The target is large ribosomal subunit protein uL24 from a Planctomycetaceae bacterium.

Target sequence: MAIRIKVGDMVKVLAGDDREEGRVTSINHATRMVVVEGMNKVKKSVRRSQKNPRGGKLDKEMPLPISRVQFLCPSCGKGTRLGARVNADKSKVRHCKKCKWEEEISPARSN

Starting nanobody, numbered sequentially along the chain: QVQLVESGGGLVQAGGSLRLSCAASGFTSDNRLEAWYRQAPGKEREWVAAIFVIGSWERYADSVKGRFTISRDNAKNTVYLQMNSLKPEDTAVYYCNVMDFLTRSDDNQYWGQGTQVTVSA

Predicted starting complex, target first:
């Protein structure tokens, strides 16, 4: 199962509290988890140390399952699942399943 | 109320350049997706480029990548489409489109009246 969302994409978080839209900052393909900027924050208590002399709570963006996010389509503006297609010239595209938007992900190959 | 006013269209020879402008007014949030579409005679309207207002996230149709650039002037609340290396195939009415995510409704989309771009061979 290929992950079709890329680092740098805008996505909608399906069960978010504050802001639905955010940029993907990392993807773990083995765990199928993504980190989305500004999303899924937890506060982590830290003790005083040389690295953190004040101690206290720090916000940390935690990974989300990829099933909890959808690509933000720049054409229709909706959260969508992405399809994939190989064209006759062997080029590959990813596409919105809700509208006609598509984007090439690898160029045509010579045979 | 909400208004979108396109300008900058015209007649240009192939290889030339134009810059389209879309002045937006009446929006109260910057949580918006702003886009350009075009429609040639006898064809369906097609997406050209989009920019998310509060981010540096721009996307382009494959047919215009490397030739067209979408940008904003935040002070003027105006989105631009810089069109370089124009081809006769770029001839169309170009429309400004805004999707405002402040409301949680699917009826959050606004359109301009369009501006004609004609590229002669």
């Amino acid at each position: 199962m290929a992950i079709r969302i890329k680092v740098g994409d805008m996505v909608k978080v399906l069960a978010g509290d504050d802001r639905e839209e955010g940029r993907v900052t990392s993807i773990n393909h083995a765990t199928r988890m993504v980190v989305v900027e500004g999303m899924n924050k937890v506060k982590k208590s830290v003790r005083r140390s040389q690295k953190n002399p004040r101690g206290g709570k720090l916000d940390k963006e935690m990974p989300l399952p990829i099933s909890r996010v959808q690509f933000l389509c720049p054409s229709c503006g909706k959260g969508t699942r992405l399809g994939a297609r190989v064209n006759a010239d062997k080029s590959k595209v990813r596409h919105c399943k809700k509208c006609k938007w598509e984007e090439e992900i690898s160029p045509a190959r010579s045979n | 109320q909400v208004q979108l006013v396109e300008s900058g269209g015209g007649l240009v020879q192939a290889g030339g350049s134009l810059r389209l402008s879309c002045a937006a007014s009446g929006f109260t949030s910057d949580n918006r997706l702003e886009a350009w579409y075009r429609q040639a005679p006898g064809k369906e309207r097609e997406w050209v480029a989009a920019i998310f207002v509060i981010g540096s996230w721009e996307r382009y149709a494959d047919s215009v990548k490397g030739r067209f650039t979408i940008s904003r002037d935040n002070a003027k609340n105006t989105v631009y489409l810089q069109m370089n290396s124009l081809k006769p195939e770029d001839t169309a009415v170009y429309y400004c489109n805004v999707m405002d995510f402040l409301t949680r409704s699917d009826d959050n989309q606004y359109w301009g009246q369009g501006t004609q771009v004609t590229v002669s061979a």

Every structure and outcome here is a computed prediction, and none is a laboratory measurement.

Variant 1 is N31R, in CDR1, where the binder's Asn31 only grazes target Arg19 and Glu21. It is predicted to bind more tightly than the starting design. Arg31 forms a salt bridge with target Glu21, probably because the longer, positive side chain reaches a carboxylate that asparagine could hardly use. This becomes the running best.

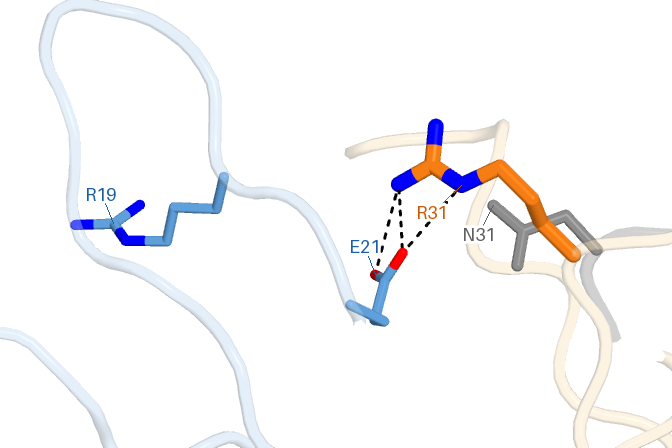
N31R beside target Arg19 and Glu21, with the old side chain gray, the new one orange and target residues blue. Each close-up shows one of several predicted models, with close polar atoms joined by dashes; only those that persist from model to model count as bonds in the text.

Variant 2, M99E, replaces a CDR3 methionine that rests on target Cys76 and Gly77. The predicted loss is large. The binder can no longer be placed reliably, so there are no new contacts to read, but a carboxylate may be costly to bury against this uncharged stretch. Met99 stays.

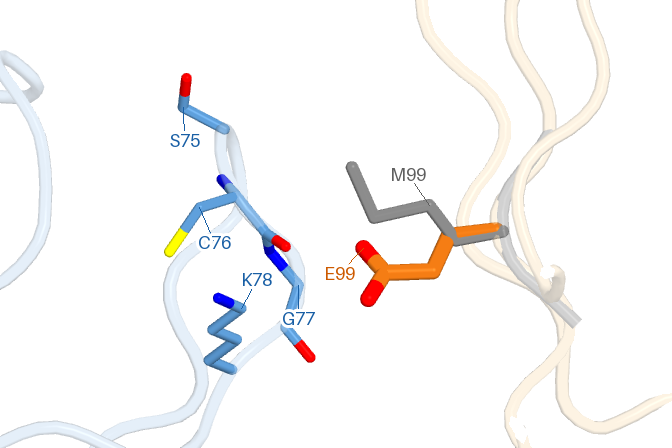
M99E laid onto the earlier design's pose, with target Ser75, Cys76, Gly77 and Lys78.

Variant 3 makes F52Y in CDR2, where Phe52 lies against target Met10 and Leu72. Predicted affinity increases. Tyr52 keeps the Met10 contact and hydrogen-bonds to target Glu21, which suggests that a ring with a polar tip suits this border between hydrophobic and charged surface. The mutation is carried forward.

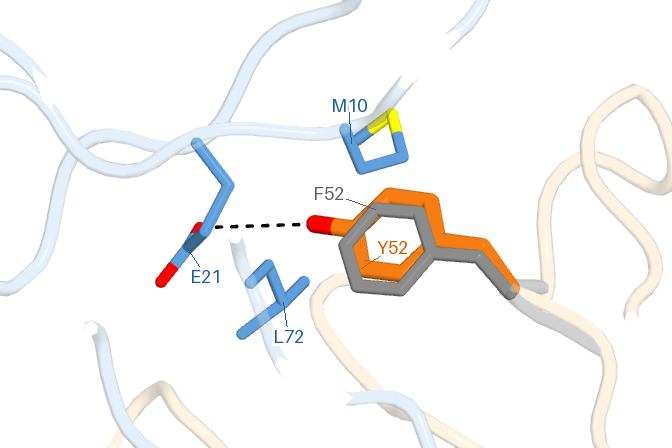
F52Y with target Met10, Glu21 and Leu72.

Variant 4 is F101H + L102Q, both in CDR3. Phe101 touches target Glu21, Leu72 and Gly77, while Leu102 has no lasting partner. The pair comes out behind in the prediction and is dropped. His101 keeps those contacts and adds a hydrogen bond to the Gly77 backbone, and Gln102 stays free, so the contacts do not explain the loss.

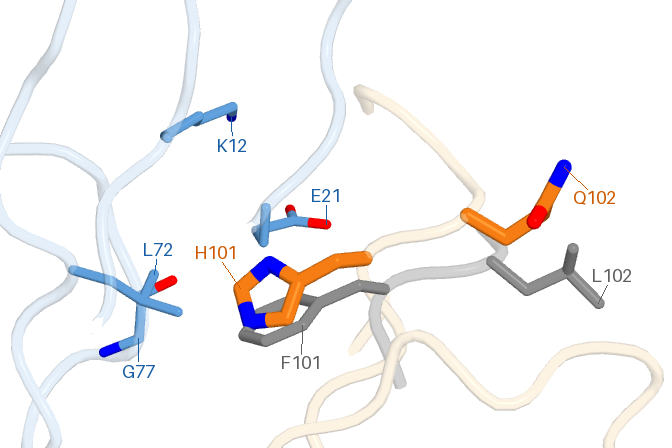
F101H + L102Q with target Lys12, Glu21, Leu72 and Gly77.

Variant 5 combines S56D + M99K. Ser56 in CDR2 brushes target Arg23, and Met99 sits on target Cys76 and Gly77. The result is a predicted gain, and both mutations join the running best. Lys99 preserves the packing and hydrogen-bonds to the backbone of target Ser75, while Asp56 still only brushes Arg23. Elsewhere, binder Asp107 gains a salt bridge with target Lys12, and binder Trp57 leaves target Phe71. Lysine plausibly offers a methionine-like stem with a donor at its end, though neither mutation is tested alone here.

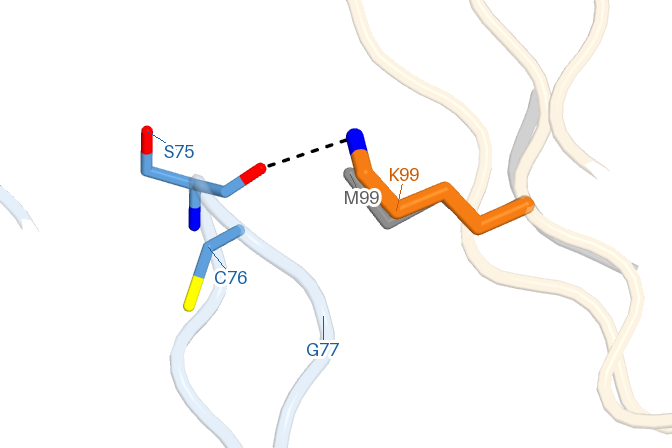
M99K with target Ser75, Cys76 and Gly77.

Variant 6 is L33G + Y52H + R59Y + R104K. Leu33 touches target Pro74, Tyr52 engages target Met10 and Glu21, and Arg104 contacts target Asp17. Arg59 lies on Pro74 and forms salt bridges with target Asp9 and Glu103. Predicted affinity decreases sharply, and nothing is kept. Gly33 loses contact, His52 retains only Met10, and Lys104 moves to target Arg19. Tyr59 hydrogen-bonds to Asp9 and the Met10 backbone but cannot form salt bridges. Lost packing and lost charge pairing probably add up.

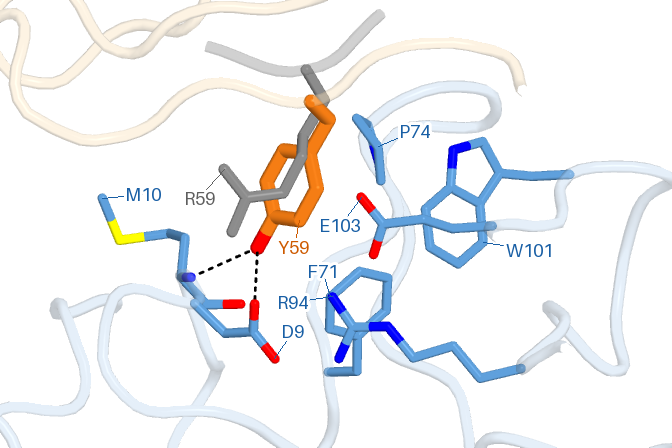
R59Y with target residues including Asp9, Met10, Phe71, Pro74 and Glu103.

Variant 7 is I54G + G55V + F101H + T103V. Of the old residues, only Phe101 holds a steady contact, with target Lys12, Glu21, Leu72 and Gly77. The variant comes out ahead in the prediction and becomes the running best. Val55 now rests on target Met10 and Arg23, and His101 hydrogen-bonds to the Gly77 backbone while keeping Glu21 and Leu72. Gly54 and Val103 find no partner. Binder Arg59 gains a bond to the backbone of target Gly8, though its salt bridge to Glu103 goes, as does binder Asp107's to Lys12. The new valine packing is a plausible source of the gain, but it is not isolated.

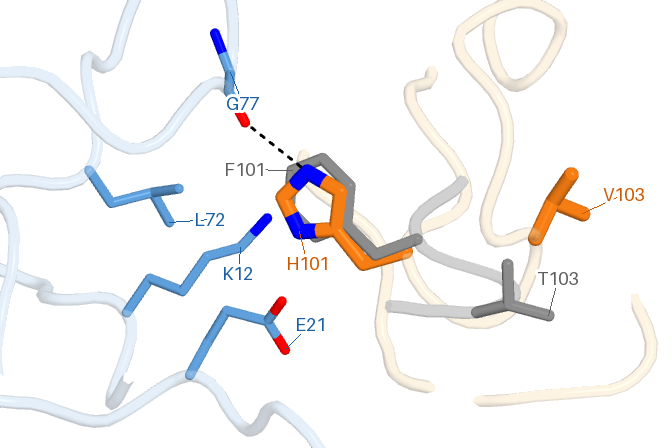
F101H + T103V with target Lys12, Glu21, Leu72 and Gly77.

Variant 8, E58D, shortens a CDR2 residue with no regular target contact. Predicted affinity is essentially unchanged. Asp58 is equally uninvolved, which likely explains the tie, and a new salt bridge between binder Asp106 and target Lys78 brings no evident benefit. Glu58 is retained.

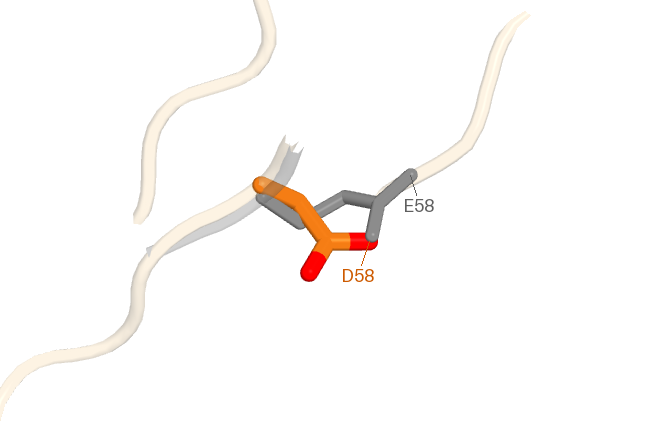
E58D, with no target residue near enough to draw.

Variant 9 pairs A50V + H101I. Ala50 in CDR2 touches target Pro74, and His101 contacts target Glu21, Leu72 and the Gly77 backbone. It is predicted to bind more weakly and is set aside. Ile101 keeps Glu21 and bonds through its backbone to target Lys12, but gives up Leu72 and Gly77. Val50 still meets Pro74, yet binder Leu33 loses that proline, Val55 leaves target Met10, and Arg59 loses its salt bridge to target Asp9. Extra bulk at position 50 may displace its neighbors, although either mutation could be responsible.

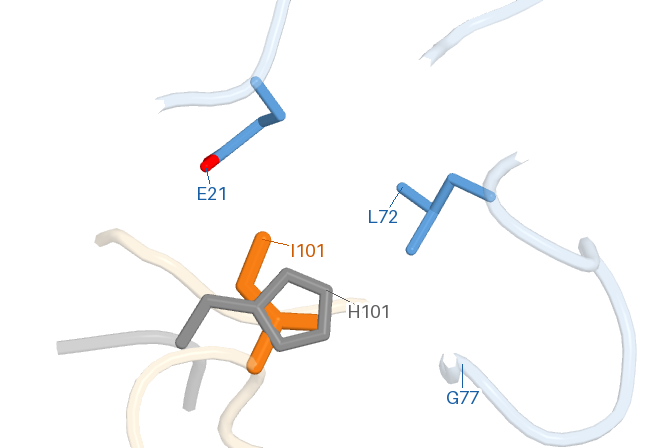
H101I with target Glu21, Leu72 and Gly77.

Variant 10 is D56G. In the running best, Asp56 holds target Arg23 through both a salt bridge and a backbone hydrogen bond. The change brings a predicted loss. Gly56 keeps the backbone bond alone, so the missing charge pair is the likely cause, perhaps along with a more flexible loop. Asp56 stays.

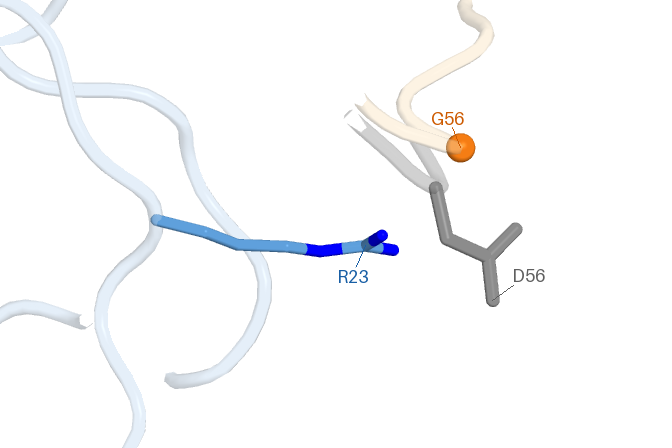
D56G with target Arg23.

Variant 11 is R31I + V55K + K99A + D106E. Arg31 bonds to target Glu21 and the Arg19 backbone, Val55 covers target Met10 and Arg23, Lys99 runs along target Ser75 to Gly77, and Asp106 skims target Lys78. It falls far behind in the prediction and is discarded. Ile31 and Glu106 have no stable contacts, Ala99 hardly reaches the target, and binder His101 loses its partners too. Lys55 keeps Met10 and bonds to the Glu21 backbone, which apparently cannot offset the loss of the long, positive side chains at 31 and 99.

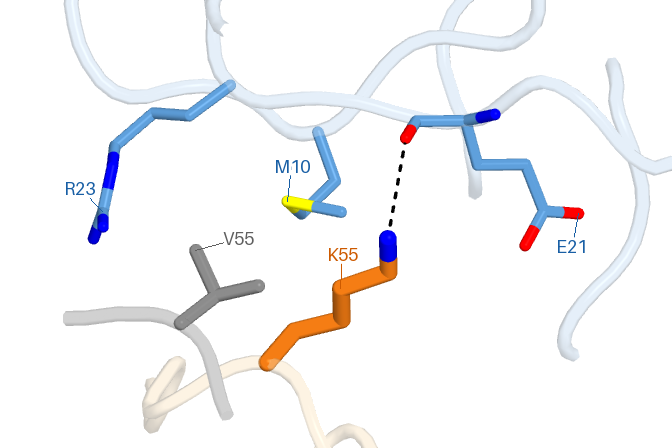
V55K with target Met10, Glu21 and Arg23.

Variant 12 combines D56G + R59Y. Asp56 pairs with target Arg23, while Arg59 pairs with target Asp9, bonds to the Gly8 backbone and lies on Pro74. Binding is predicted to be much weaker, so the running best stands. Gly56 loses Arg23, Tyr59 keeps only Pro74, and binder Lys99 and His101 both let go of target Gly77. The drop exceeds that of D56G alone, suggesting that the polar contacts of Arg59 matter in their own right.

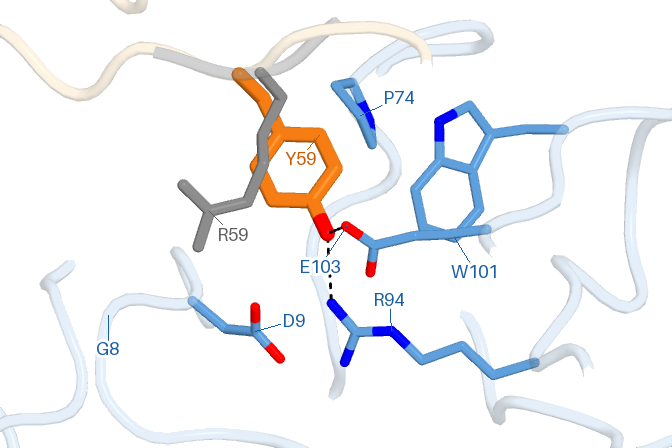
R59Y with target residues including Gly8, Asp9 and Pro74.

Variant 13, W57L, changes a CDR2 tryptophan that spans target Met10 and Pro74 and hydrogen-bonds to the Gly8 backbone. A large predicted loss follows. Leu57 reaches only Met10 and the binder shifts, with Arg31, Tyr52 and Asp56 each losing a target contact. The broad indole and its NH donor seem to set the position of the surrounding interface. Trp57 is kept.

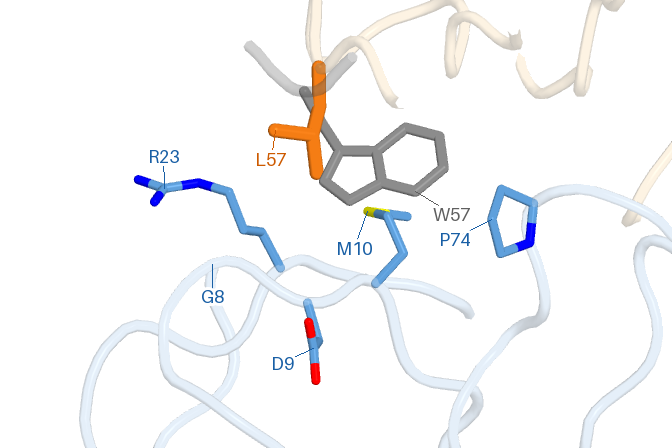
W57L with target Gly8, Asp9, Met10, Arg23 and Pro74.

Variant 14 makes A50F, at the alanine whose methyl group meets target Pro74. Predicted affinity decreases steeply. No dependable binding arrangement emerges, and the likeliest reading is that a phenyl ring fills space the proline needs. Ala50 remains.

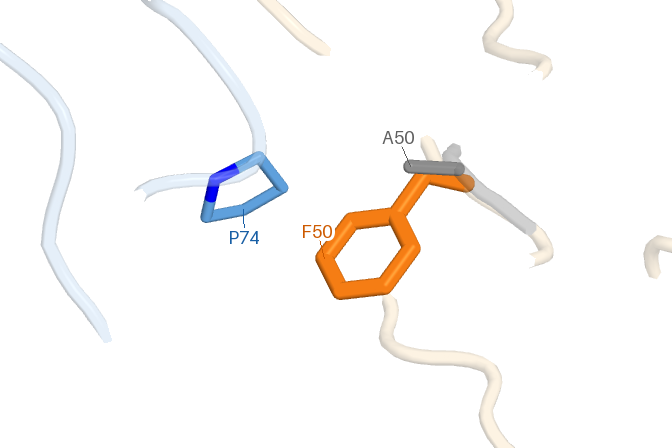
A50F with target Pro74.

Variant 15 is A50T + V55I + D56N + R59W, all in CDR2. On the target, Ala50 touches Pro74, Val55 touches Met10 and Arg23, Asp56 pairs with Arg23, and Arg59 engages Gly8, Asp9 and Pro74. The set comes out far behind in the prediction and is not adopted. Thr50 bonds to the Pro74 backbone, Ile55 keeps Met10, and Trp59 contacts target Pro74, Trp101 and Glu103, but Asn56 scarcely meets Arg23. The salt bridges to Arg23 and Asp9 are both gone, which probably outweighs the new contacts.

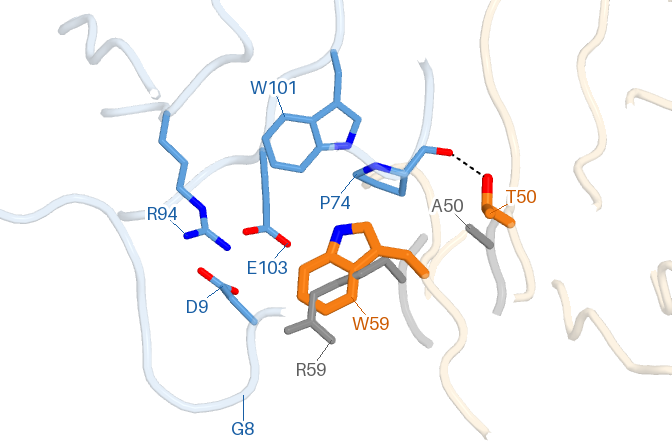
A50T + R59W with target residues including Asp9, Pro74, Trp101 and Glu103.

Variant 16, K99D, reverses the charge of the lysine that bonds to the backbone of target Ser75 and lies along Cys76 and Gly77. It is predicted to bind more weakly. Asp99 makes only glancing contact with all three. As with glutamate earlier, an acid seems ill suited here, having little nonpolar surface and no hydrogen to donate to a backbone carbonyl. Lys99 stays.

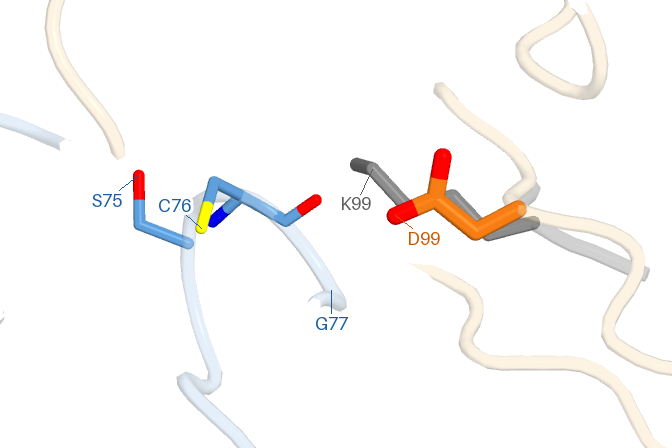
K99D with target Ser75, Cys76 and Gly77.

Variant 17 is the reversion H101F, at the histidine that touches target Glu21 and Leu72 and bonds to the Gly77 backbone. The prediction puts it about level with the running best, which keeps His101. Phe101 trades the hydrogen bond for packing against target Lys12 and Gly77, apparently an even exchange. This hints that the accompanying mutations drove the outcomes of variants 4 and 7.

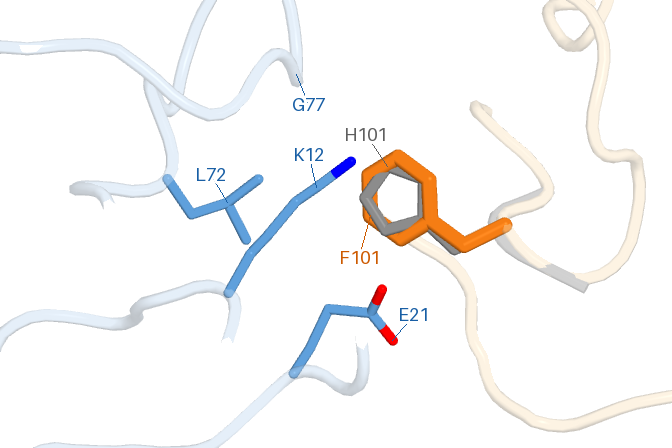
H101F with target Lys12, Glu21, Leu72 and Gly77.

Variant 18 is R31E + A50I + Y52I + W57V. Arg31 bonds to target Arg19 and Glu21, Ala50 meets target Pro74, Tyr52 contacts target Met10, Glu21 and Leu72, and Trp57 contacts target Gly8, Met10 and Pro74. The predicted loss is large, and the running best is unchanged. With no trustworthy placement of the binder, the causes are conjectural: an acid facing Glu21, crowding at Pro74 and the removal of two aromatic rings could each contribute.

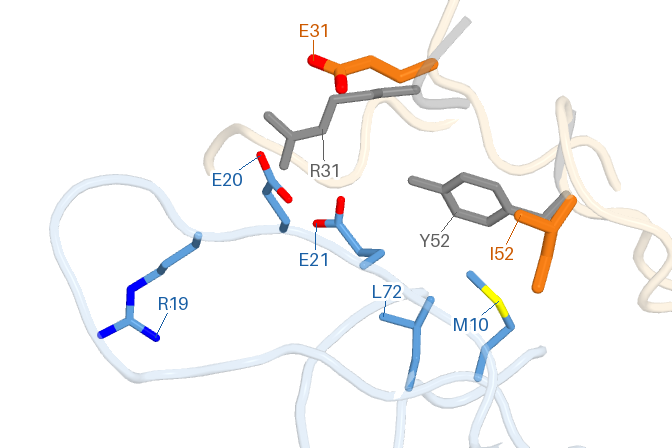
R31E + Y52I laid onto the earlier design's pose, with target Met10, Arg19, Glu20, Glu21 and Leu72.

Variant 19 is L33M + V55A + R59K + H101N. Leu33 touches target Pro74, Val55 covers target Met10 and Arg23, Arg59 engages target Gly8, Asp9 and Pro74, and His101 meets target Glu21, Leu72 and Gly77. Predicted affinity decreases, and the mutations are dropped. Met33 adds Leu72, and Lys59 pairs with target Asp9 and Glu103 but lacks the Gly8 bond. Ala55 only grazes Met10, and Asn101 contacts Glu21 alone. Reduced packing at 55 and 101 may be the main cost.

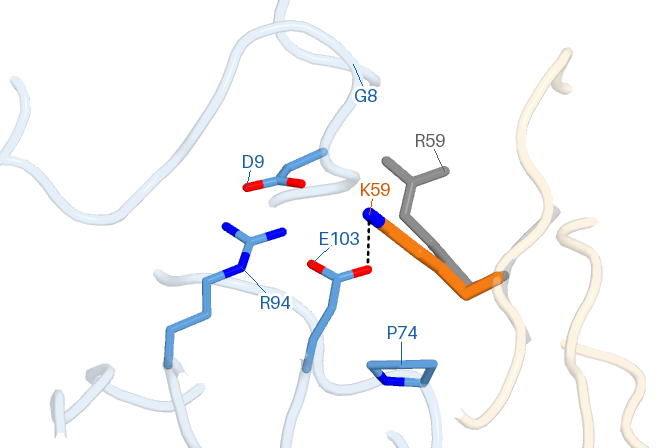
R59K with target Gly8, Asp9, Pro74, Arg94 and Glu103.

The best design overall is variant 7, which carries N31R + F52Y + I54G + G55V + S56D + M99K + F101H + T103V. It is predicted to bind far more tightly than the starting nanobody, and its interface is modelled with confidence.

Final sequence: QVQLVESGGGLVQAGGSLRLSCAASGFTSDRRLEAWYRQAPGKEREWVAAIYVGVDWERYADSVKGRFTISRDNAKNTVYLQMNSLKPEDTAVYYCNVKDHLVRSDDNQYWGQGTQVTVSA

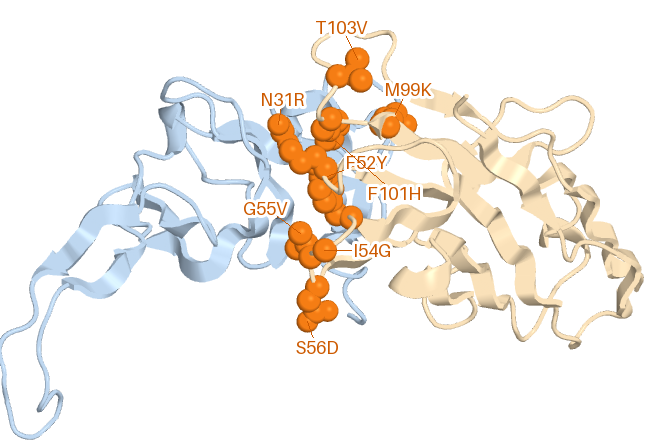
The final complex, with the target pale blue, the binder pale orange and side chains that differ from the start as orange spheres.

The predictions favor a binder that surrounds target Pro74 and covers target Met10. Binder Leu33, Trp47, Ala50, Trp57 and Arg59 all meet the proline, with a small residue preferred at 50 and tryptophan at 57. Over Met10, the favored binder residues are tyrosine at 52, which also bonds to target Glu21, and, less certainly, valine at 55.

Around this core they favor complementary charges: Arg31 for target Glu21, Asp56 for target Arg23 and Arg59 for target Asp9. Binder position 99 suits a long side chain ending in a hydrogen-bond donor, and 101 accepts histidine or phenylalanine about equally. Framework Tyr37, Glu44, Asp62 and Lys65 contact target Ser75, Lys100, Glu104 and Glu103 respectively, but like Trp47 they are never mutated, so their weight is unknown.

The predictions disfavor bulk at binder position 50, an acid at 99, a smaller aliphatic residue at 57, and giving up the salt bridges at 31, 56 or 59, even when other contacts appear in their place.